Design review of an antibody Fv against KhpA

The starting design was an antibody Fv modelled against KhpA, a bacterial RNA-binding protein, on a largely helical surface. Nothing was measured in the lab: the structures were predicted, and each effect was judged by a computed score for the interface.

Target: MEDLIRFIAENLTGDPDSIEVESYERSGTTVYELRVPASDMGRVIGRHGRMAAAIRRVINAAPLAAGQRCILDIEEAA

Starting design: VH: QVQLQQSAAELARPGASVKMSCKASGYNFTFYIMHWVKQRPGQGLEWIGYIFPIVEITEYNQNFKDKTTLTADKSSSTAYMQLNSLTSEDSAVYYCARLNVLREDNYWGQGTLVTVSA VL: DIVLTQSPASLAVSLGQRATISCRASESINDDGKPYLNWFQQTPGQPPKLLIYGASKLASGVPARFSGSGSGTDFSLNIHPMEEDDTAMYFCQQEVGEVLTFGGGTKLEIK

In silico complex, binder last:
Amino acid sequence: MEDLIRFIAENLTGDPDSIEVESYERSGTTVYELRVPASDMGRVIGRHGRMAAAIRRVINAAPLAAGQRCILDIEEAA
Amino acid sequence: QVQLQQSAAELARPGASVKMSCKASGYNFTFYIMHWVKQRPGQGLEWIGYIFPIVEITEYNQNFKDKTTLTADKSSSTAYMQLNSLTSEDSAVYYCARLNVLREDNYWGQGTLVTVSA
Amino acid sequence: DIVLTQSPASLAVSLGQRATISCRASESINDDGKPYLNWFQQTPGQPPKLLIYGASKLASGVPARFSGSGSGTDFSLNIHPMEEDDTAMYFCQQEVGEVLTFGGGTKLEIK
């Protein structure tokens, strides 16, 4: 899952070295944190949030073995 | 080796539609944005829009929003562009391209010539 | 949308001399220090070929006589020394946000 999120973000930003993806569990939910530079936030969020919503659909449609709820948090890198 | 192979030239009449293809090889097609670009004879390059296959998102230049439809077939690694309601203004070469402004990974198809004549 | 204005529209340069092509953006395209600008070369009947990415980075296989510079709104492509094979159209291209734009192009010829 982290690799999938990373691949999508790398293609949107064009800068793989500035992308950070981390995960942790919270009450049966897996939380993925995607950190991107401020200048790339527009590409990752998309017009009216369309790109972010589409990414969230893809990660929540992951293989049946996952069964788990996944949250994607998209944040600016420091 | 990355290759973008575009479909053959099209000859069409005003008011018709054409659908052209761009077949990708040498990389994972679904993970990369595919751009489409118009170039009239002796003119500059005009961005039409893109499709991002894995997330199934399309974006259009406002000038092309009612003229074009971008689709992709992930199983065949092929992007498609349909042009509707053709006029002489649509006579151009159309390119598919995988573009990046921060990395050198920039690839262009060979272009598809569309000629619209009465 | 960010408008890219190239100048000159046409340029004739003697062999061995310096050619300079300007690309001006209507608003800044490197707010975080990342210059989102490509330069392409196009010969007649061919698709564009990448010369410079990230405003100043030379693409693999491109001769060192090509160089790019600039930041913010003002960018330049420099060719020195000018060679016969450099006769072509040149385009700048940016992508900041969701919209991709090209400069109007510069025709470069041998004087």
């Amino acid at each position: 899952m982290e690799d999938l999120i990373r691949f999508i973000a790398e293609n949107l930003t064009g800068d793989p070295d500035s992308i950070e993806v981390e995960s942790y569990e919270r009450s049966g939910t897996t939380v993925y944190e995607l950190r991107v530079p401020a200048s790339d936030m527009g590409r990752v969020i998309g017009r009216h949030g369309r790109m972010a919503a589409a990414i969230r659909r893809v990660i929540n449609a992951a293989p049946l073995a996952a069964g788990q709820r996944c949250i994607l948090d998209i944040e600016e890198a420091a | 080796q990355v290759q973008l192979q575009q479909s053959a030239a099209e000859l069409a009449r005003p008011g018709a539609s054409v659908k052209m293809s761009c077949k990708a090889s040498g990389y994972n097609f679904t993970f990369y944005i595919m751009h489409w670009v118009k170039q009239r004879p002796g003119q500059g390059l005009e961005w039409i829009g893109y499709i991002f296959p894995i997330v199934e998102i399309t974006e259009y230049n406002q000038n092309f929003k009612d003229k074009t439809t971008l689709t992709a077939d992930k199983s065949s690694s092929t992007a498609y562009m349909q042009l509707n309601s053709l006029t002489s203004e649509d006579s151009a070469v159309y390119y598919c391209a995988r573009l990046n402004v921060l990395r050198e990974d920039n690839y262009w198809g060979q272009g598809t010539l569309v000629t619209v004549s009465a | 949308d960010i408008v890219l204005t190239q100048s000159p529209a046409s340029l004739a340069v003697s062999l061995g001399q310096r050619a300079t092509i300007s690309c001006r953006a209507s608003e800044s395209i490197n707010d975080d220090g990342k210059p989102y600008l490509n330069w392409f070369q196009q010969t007649p009947g061919q698709p564009p070929k990448l010369l410079i990415y990230g405003a100043s980075k030379l693409a693999s296989g491109v001769p060192a006589r090509f160089s790019g510079s600039g930041s913010g709104t003002d960018f330049s492509l420099n060719i020195h020394p000018m060679e016969e094979d450099d006769t072509a159209m040149y385009f700048c291209q940016q992508e900041v946000g969701e919209v991709l734009t090209f400069g109007g192009g510069t025709k470069l010829e041998i004087k």

Numbering runs sequentially along each chain. H: and L: mark the binder's heavy and light chains, and target residues have no prefix.

In CDR-H2, H:F52, H:I54, H:V55 and H:I57 covered a hydrophobic patch formed by I8, L12, M51, A54 and I55, while H:E59 paired with R50. CDR-H1 lay against L4, F7 and N11, and CDR-H3 against G14 and P16. The light chain met more polar ground, with CDR-L1 at D15, S39 and D40, and CDR-L3 at R43 and R47.

The first mutant combined I to E at position H:57 with K to S at position L:34, and was inferior by the score. No reliable pose emerged. H:I57 had rested on R50, M51 and A54, a partly nonpolar site that may suit a carboxylate poorly, and serine could not reproduce the salt bridge from L:K34 to D15.

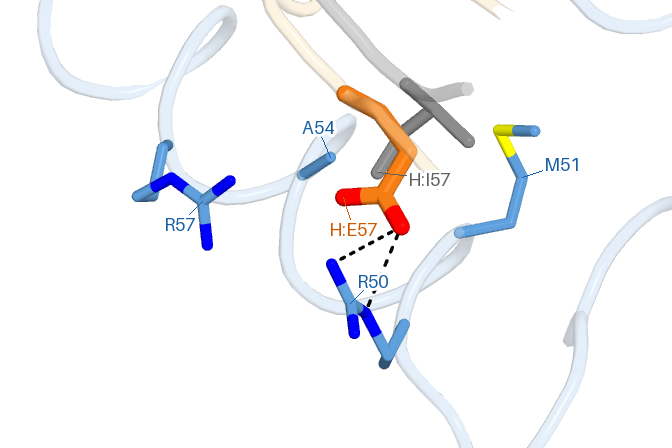
I to E at position H:57 near R50, M51 and A54, with the old side chain gray, the new one orange and target residues blue. Dashes in these pictures mark polar contacts in a single prediction; the text counts only contacts that most of the models share.

With I to L at position H:57 and D to Y at position L:32, the modelled interface improved. The leucine stayed on R50 and M51, and H:V55 reached V58. The tyrosine traded a hydrogen bond to S39 for packing against P37 and A38, so added nonpolar contact may have helped. This became the parent sequence.

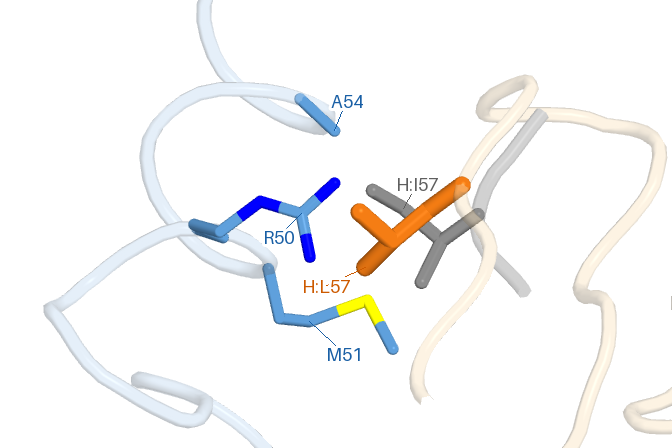
I to L at position H:57, with R50, M51 and A54.

F to Y at position H:31, E to D at position L:95 and G to D at position L:97 together gave a predicted gain and were carried forward. H:Y31 remained on F7 without the backbone hydrogen bond to N11, and L:D97 only grazed R43 and R47. L:D95 formed a salt bridge and a backbone hydrogen bond with R43, where glutamate had merely packed. That pairing was a plausible, though not isolated, source of the gain.

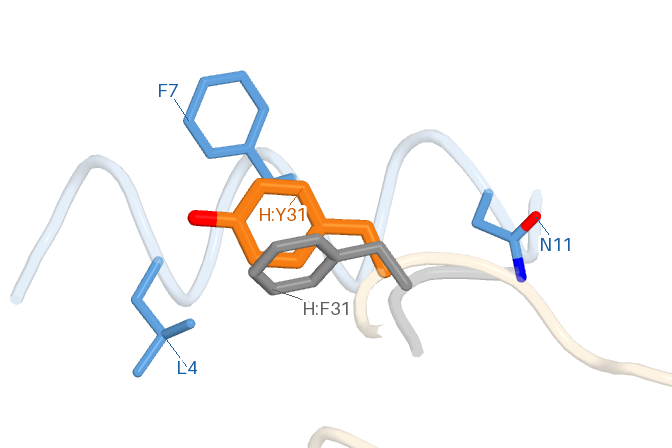
F to Y at position H:31, with L4, F7 and N11.

Pairing F to L at position H:52 with V to F at position L:96 was predicted to diminish binding sharply. The phenyl ring at H:52 had spanned I8, L12 and M51, whereas leucine reached only M51. L:96 also lost its backbone hydrogen bond to R43, so both halves of the interface gave something up.

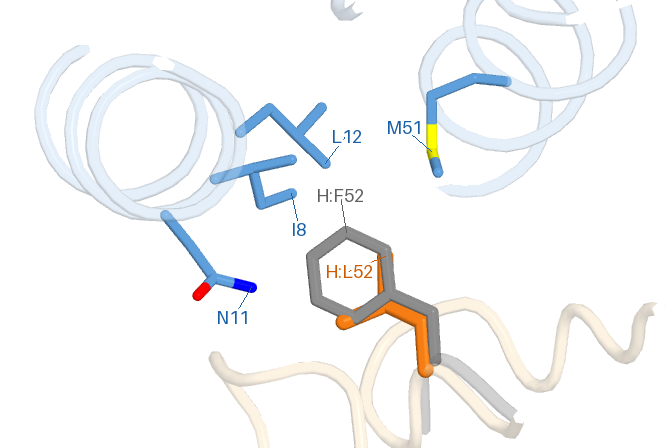
F to L at position H:52, with I8, L12 and M51.

The next mutant, D to E at position H:105 with E to D at position L:98, was superior by the score and became the parent sequence. Neither residue at H:105 held a steady contact. The shorter L:D98 left a salt bridge with R43 to lie against G46 and hydrogen-bond to the R47 backbone, perhaps a better fit to that loop. H:Y50 also came onto M51.

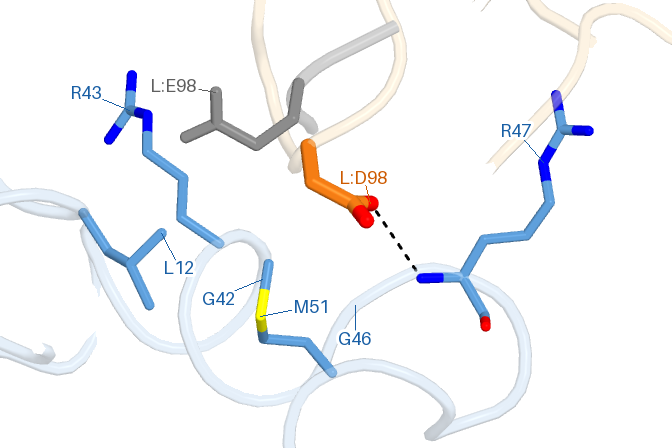
E to D at position L:98, with R43, G46 and R47.

F to W at position H:52, alone, brought a large predicted loss. The indole reached A54 and I55 but left L12, while H:V55 lost I55 and V58. The larger ring seemed to displace its neighbour from the patch.

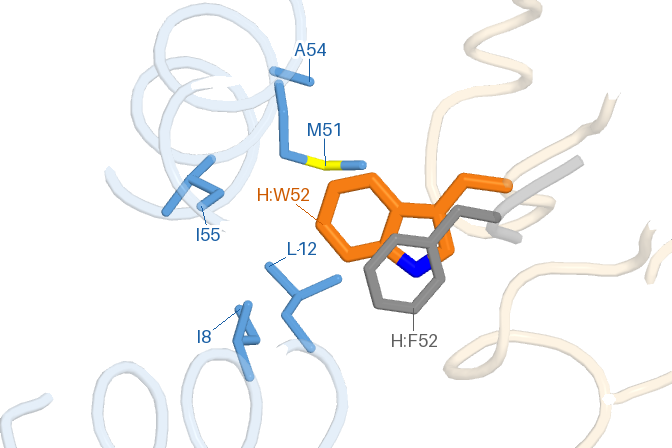
F to W at position H:52, with I8, L12, M51, A54 and I55.

When E to A at position H:59, R to E at position H:103 and Y to N at position L:36 were combined, the modelled interface deteriorated severely and had no dependable pose. The original residues had supplied a salt bridge to R50, contact with G14 and packing on S39 and R43. Their separate costs could not be distinguished.

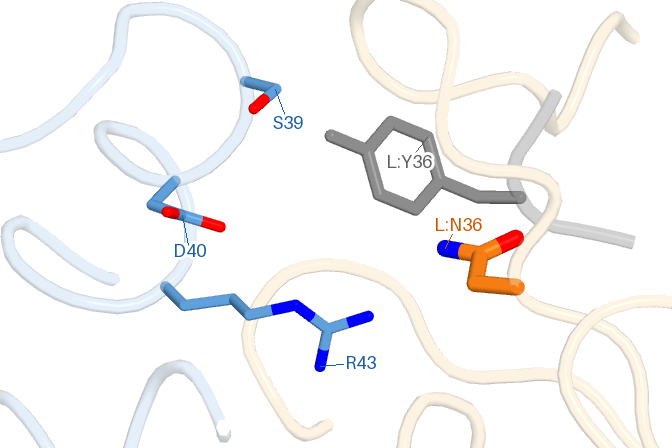
Y to N at position L:36, with S39, D40 and R43.

Y to I at position H:50, I to F at position H:54 and Y to E at position L:36 were predicted to be very harmful as a set, and left the pose uncertain. The edits removed the rings lying on M51 and on S39 and R43, and added bulk where H:I54 had only brushed L4, I8 and V58.

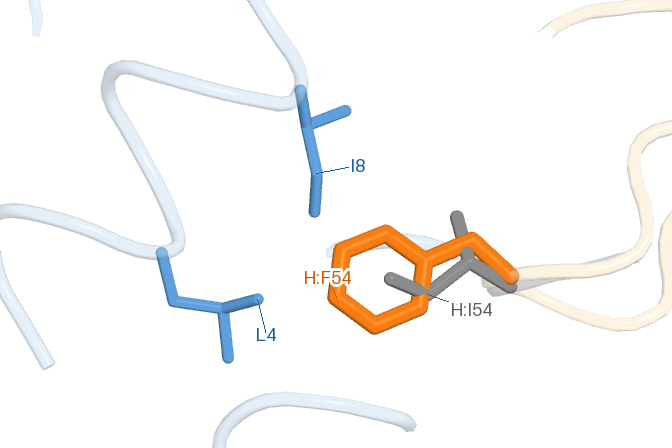
I to F at position H:54, with L4 and I8.

I to L at position H:54 was inferior by the score. Leucine packed against I8, which isoleucine had only skimmed, so the contacts did not explain the loss.

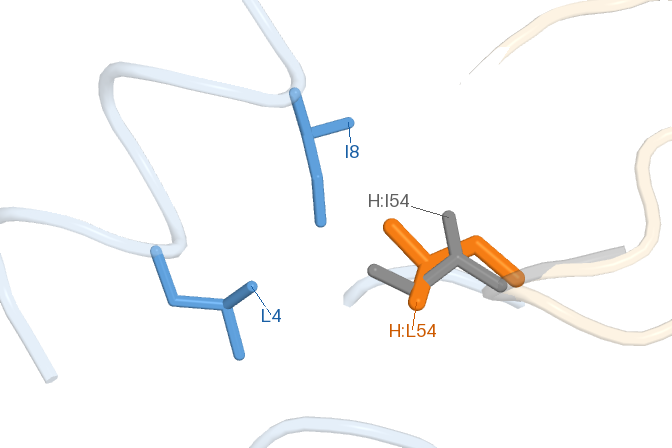
I to L at position H:54, with L4 and I8.

On its own, Y to I at position H:50 was predicted to diminish binding greatly. Tyrosine had lain against M51, and the shorter isoleucine made no lasting contact. Reach apparently mattered more than hydrophobicity alone, and this edit could have accounted for much of the earlier loss involving H:50.

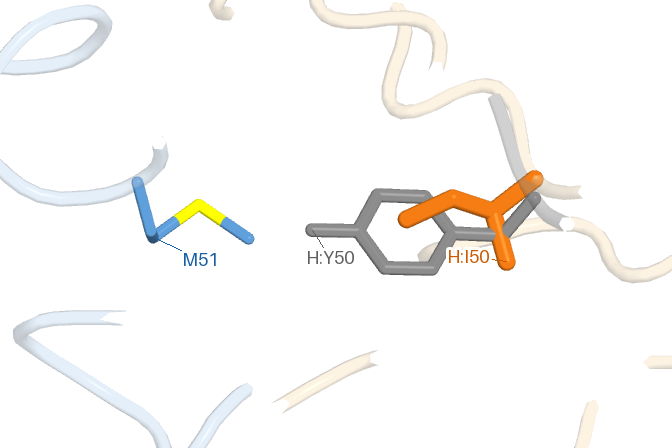
Y to I at position H:50, with M51.

D to N at position L:97 was predicted to boost binding and was kept. The neutral amide moved from G42 to G46 and R47. H:N100 gained a hydrogen bond to R43 and H:I33 reached M51, although L:Y36 and L:D95 each lost a contact with R43. Removing the charge may have eased repulsion from the acidic L:D95 and L:D98.

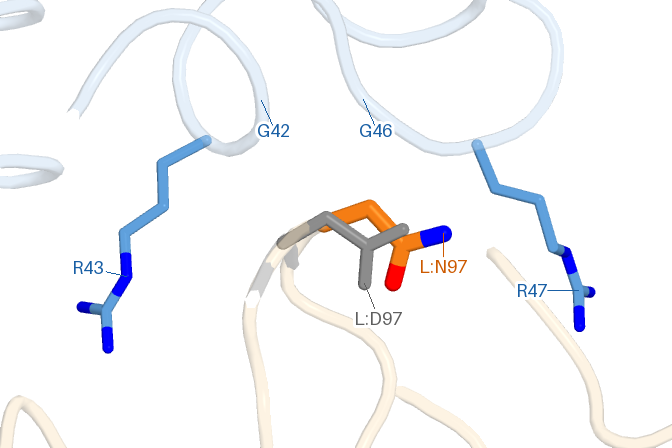
D to N at position L:97, with G42, R43, G46 and R47.

I to L at position H:33 with E to Q at position H:59 produced a predicted loss. H:L33 held L12 but not M51. Glutamine still hydrogen-bonded to R47 and R50 but could not keep glutamate's salt bridges to them. Either the thinner packing or the missing charge could have been responsible.

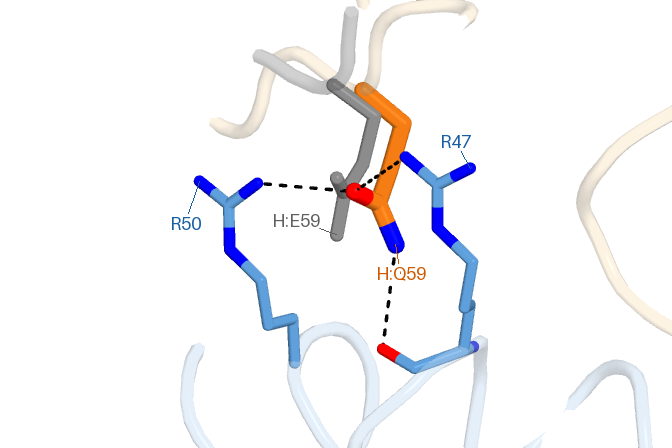
E to Q at position H:59, with R47 and R50.

A mutant with V to Y at position H:55 and Y to M at position L:32 was far inferior by the score and could not be placed with confidence. Valine had fitted against A54, I55 and V58, where tyrosine may have been too large. The ring lying on A38 and S39 was removed at the same time.

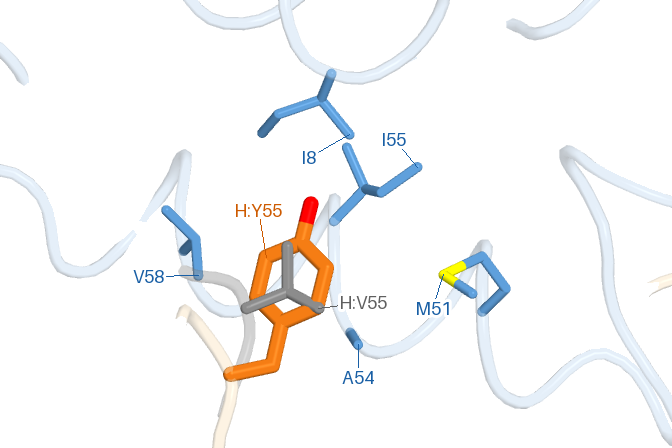
V to Y at position H:55, with A54, I55 and V58.

With I to V at position H:33 and N to T at position H:100, the modelled interface deteriorated markedly. H:I33 had touched L12 and M51, and H:N100 had hydrogen-bonded to R43 and the backbones of N11 and T13. Neither replacement kept a steady contact, probably for lack of reach.

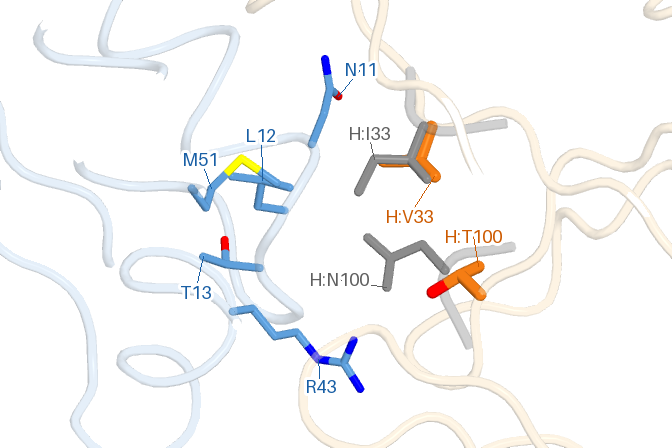
I to V at position H:33 and N to T at position H:100, with N11, L12, T13, R43 and M51.

Y to G at position H:31 was predicted to be helpful and entered the parent sequence. Glycine gave up packing on L4 and F7 but retained the backbone hydrogen bond to N11, and H:I54 moved onto F7. Removing the ring may have let the heavy-chain loops settle closer.

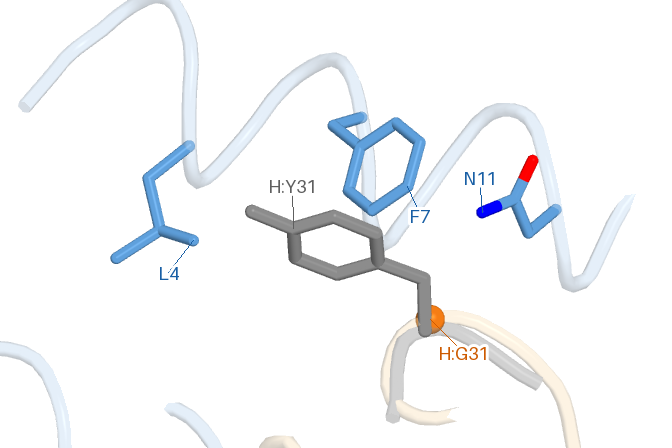
Y to G at position H:31, with L4, F7 and N11.

D to Q at position L:98 left the score essentially unchanged and was not adopted. Glutamine exchanged contacts with G46 and R47 for hydrogen bonds to R43 and the L12 backbone, suggesting that a negative charge was not essential here.

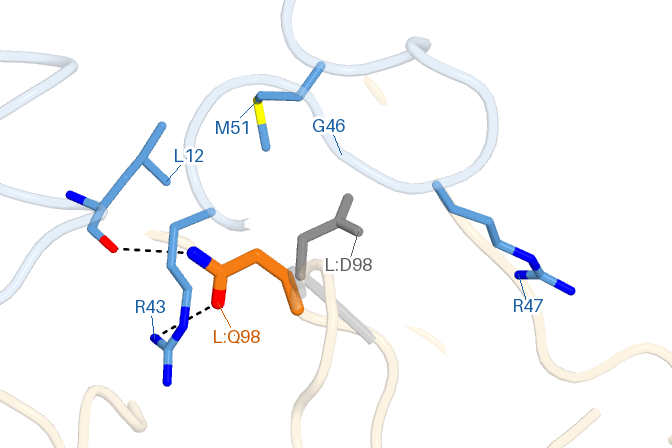
D to Q at position L:98, with L12, R43, G46 and R47.

Y to D at position H:32, T to W at position H:58 and D to R at position L:98 together led to a large predicted loss. H:D32 barely reached N11, which tyrosine had packed against and hydrogen-bonded, while H:W58 preserved the backbone bond to R50. L:R98 put a positive charge beside R43, and H:E59 lost its salt bridge to R47. Repulsion and the missing ring were both plausible causes.

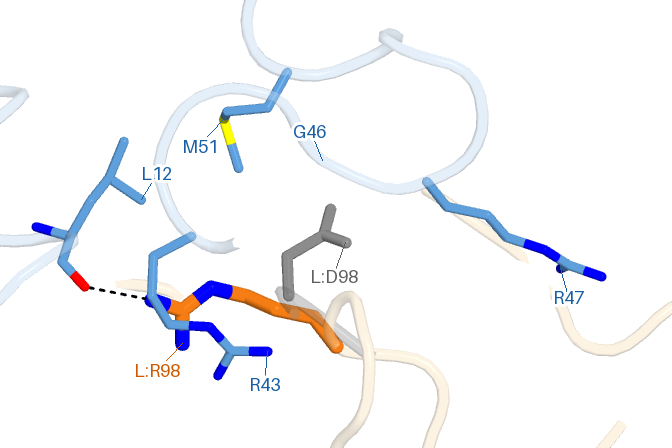
D to R at position L:98, with L12, R43, G46 and R47.

The best design was the parent sequence carrying H:G31, H:L57, H:E105, L:Y32, L:D95, L:N97 and L:D98. It was far superior to the start by the score, and its interface was predicted with confidence.

Final design: VH: QVQLQQSAAELARPGASVKMSCKASGYNFTGYIMHWVKQRPGQGLEWIGYIFPIVELTEYNQNFKDKTTLTADKSSSTAYMQLNSLTSEDSAVYYCARLNVLREENYWGQGTLVTVSA VL: DIVLTQSPASLAVSLGQRATISCRASESINDYGKPYLNWFQQTPGQPPKLLIYGASKLASGVPARFSGSGSGTDFSLNIHPMEEDDTAMYFCQQDVNDVLTFGGGTKLEIK

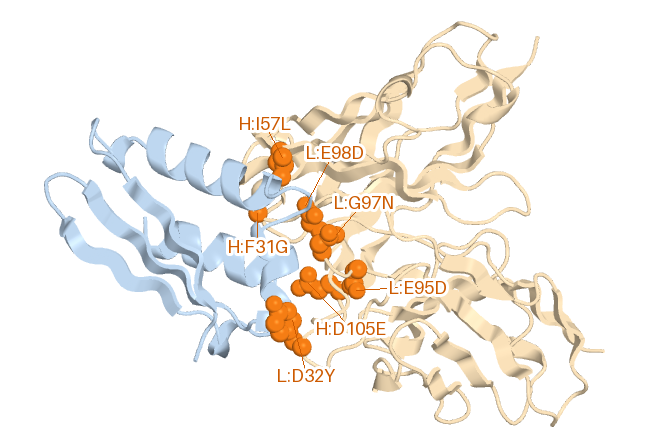
The final complex, with the target pale blue, the binder pale orange and side chains that differ from the start as orange spheres.

The predictions favored closely sized nonpolar side chains over the target's helical patch: phenylalanine at H:52 on I8, L12 and M51, tyrosine at H:50 on M51, and isoleucine at H:54. Evidence from combined edits also supported H:I33, H:V55 and H:L57. Near F7 and N11, glycine sufficed at H:31, with H:Y32 retained against N11.

Around the arginines, the predictions favored selectively placed acids, H:E59 for R47 and R50 and L:D95 for R43, alongside neutral amides at H:100 and L:97. L:98 accepted aspartate or glutamine, and the best design kept tyrosines at L:32 and L:36 by S39. The clearest edits to avoid were enlarging H:52, shortening H:50 and putting leucine at H:54. Bulk at H:55, charge at H:57 and a positive residue beside R43 also looked unfavorable, though each was tried only with other edits.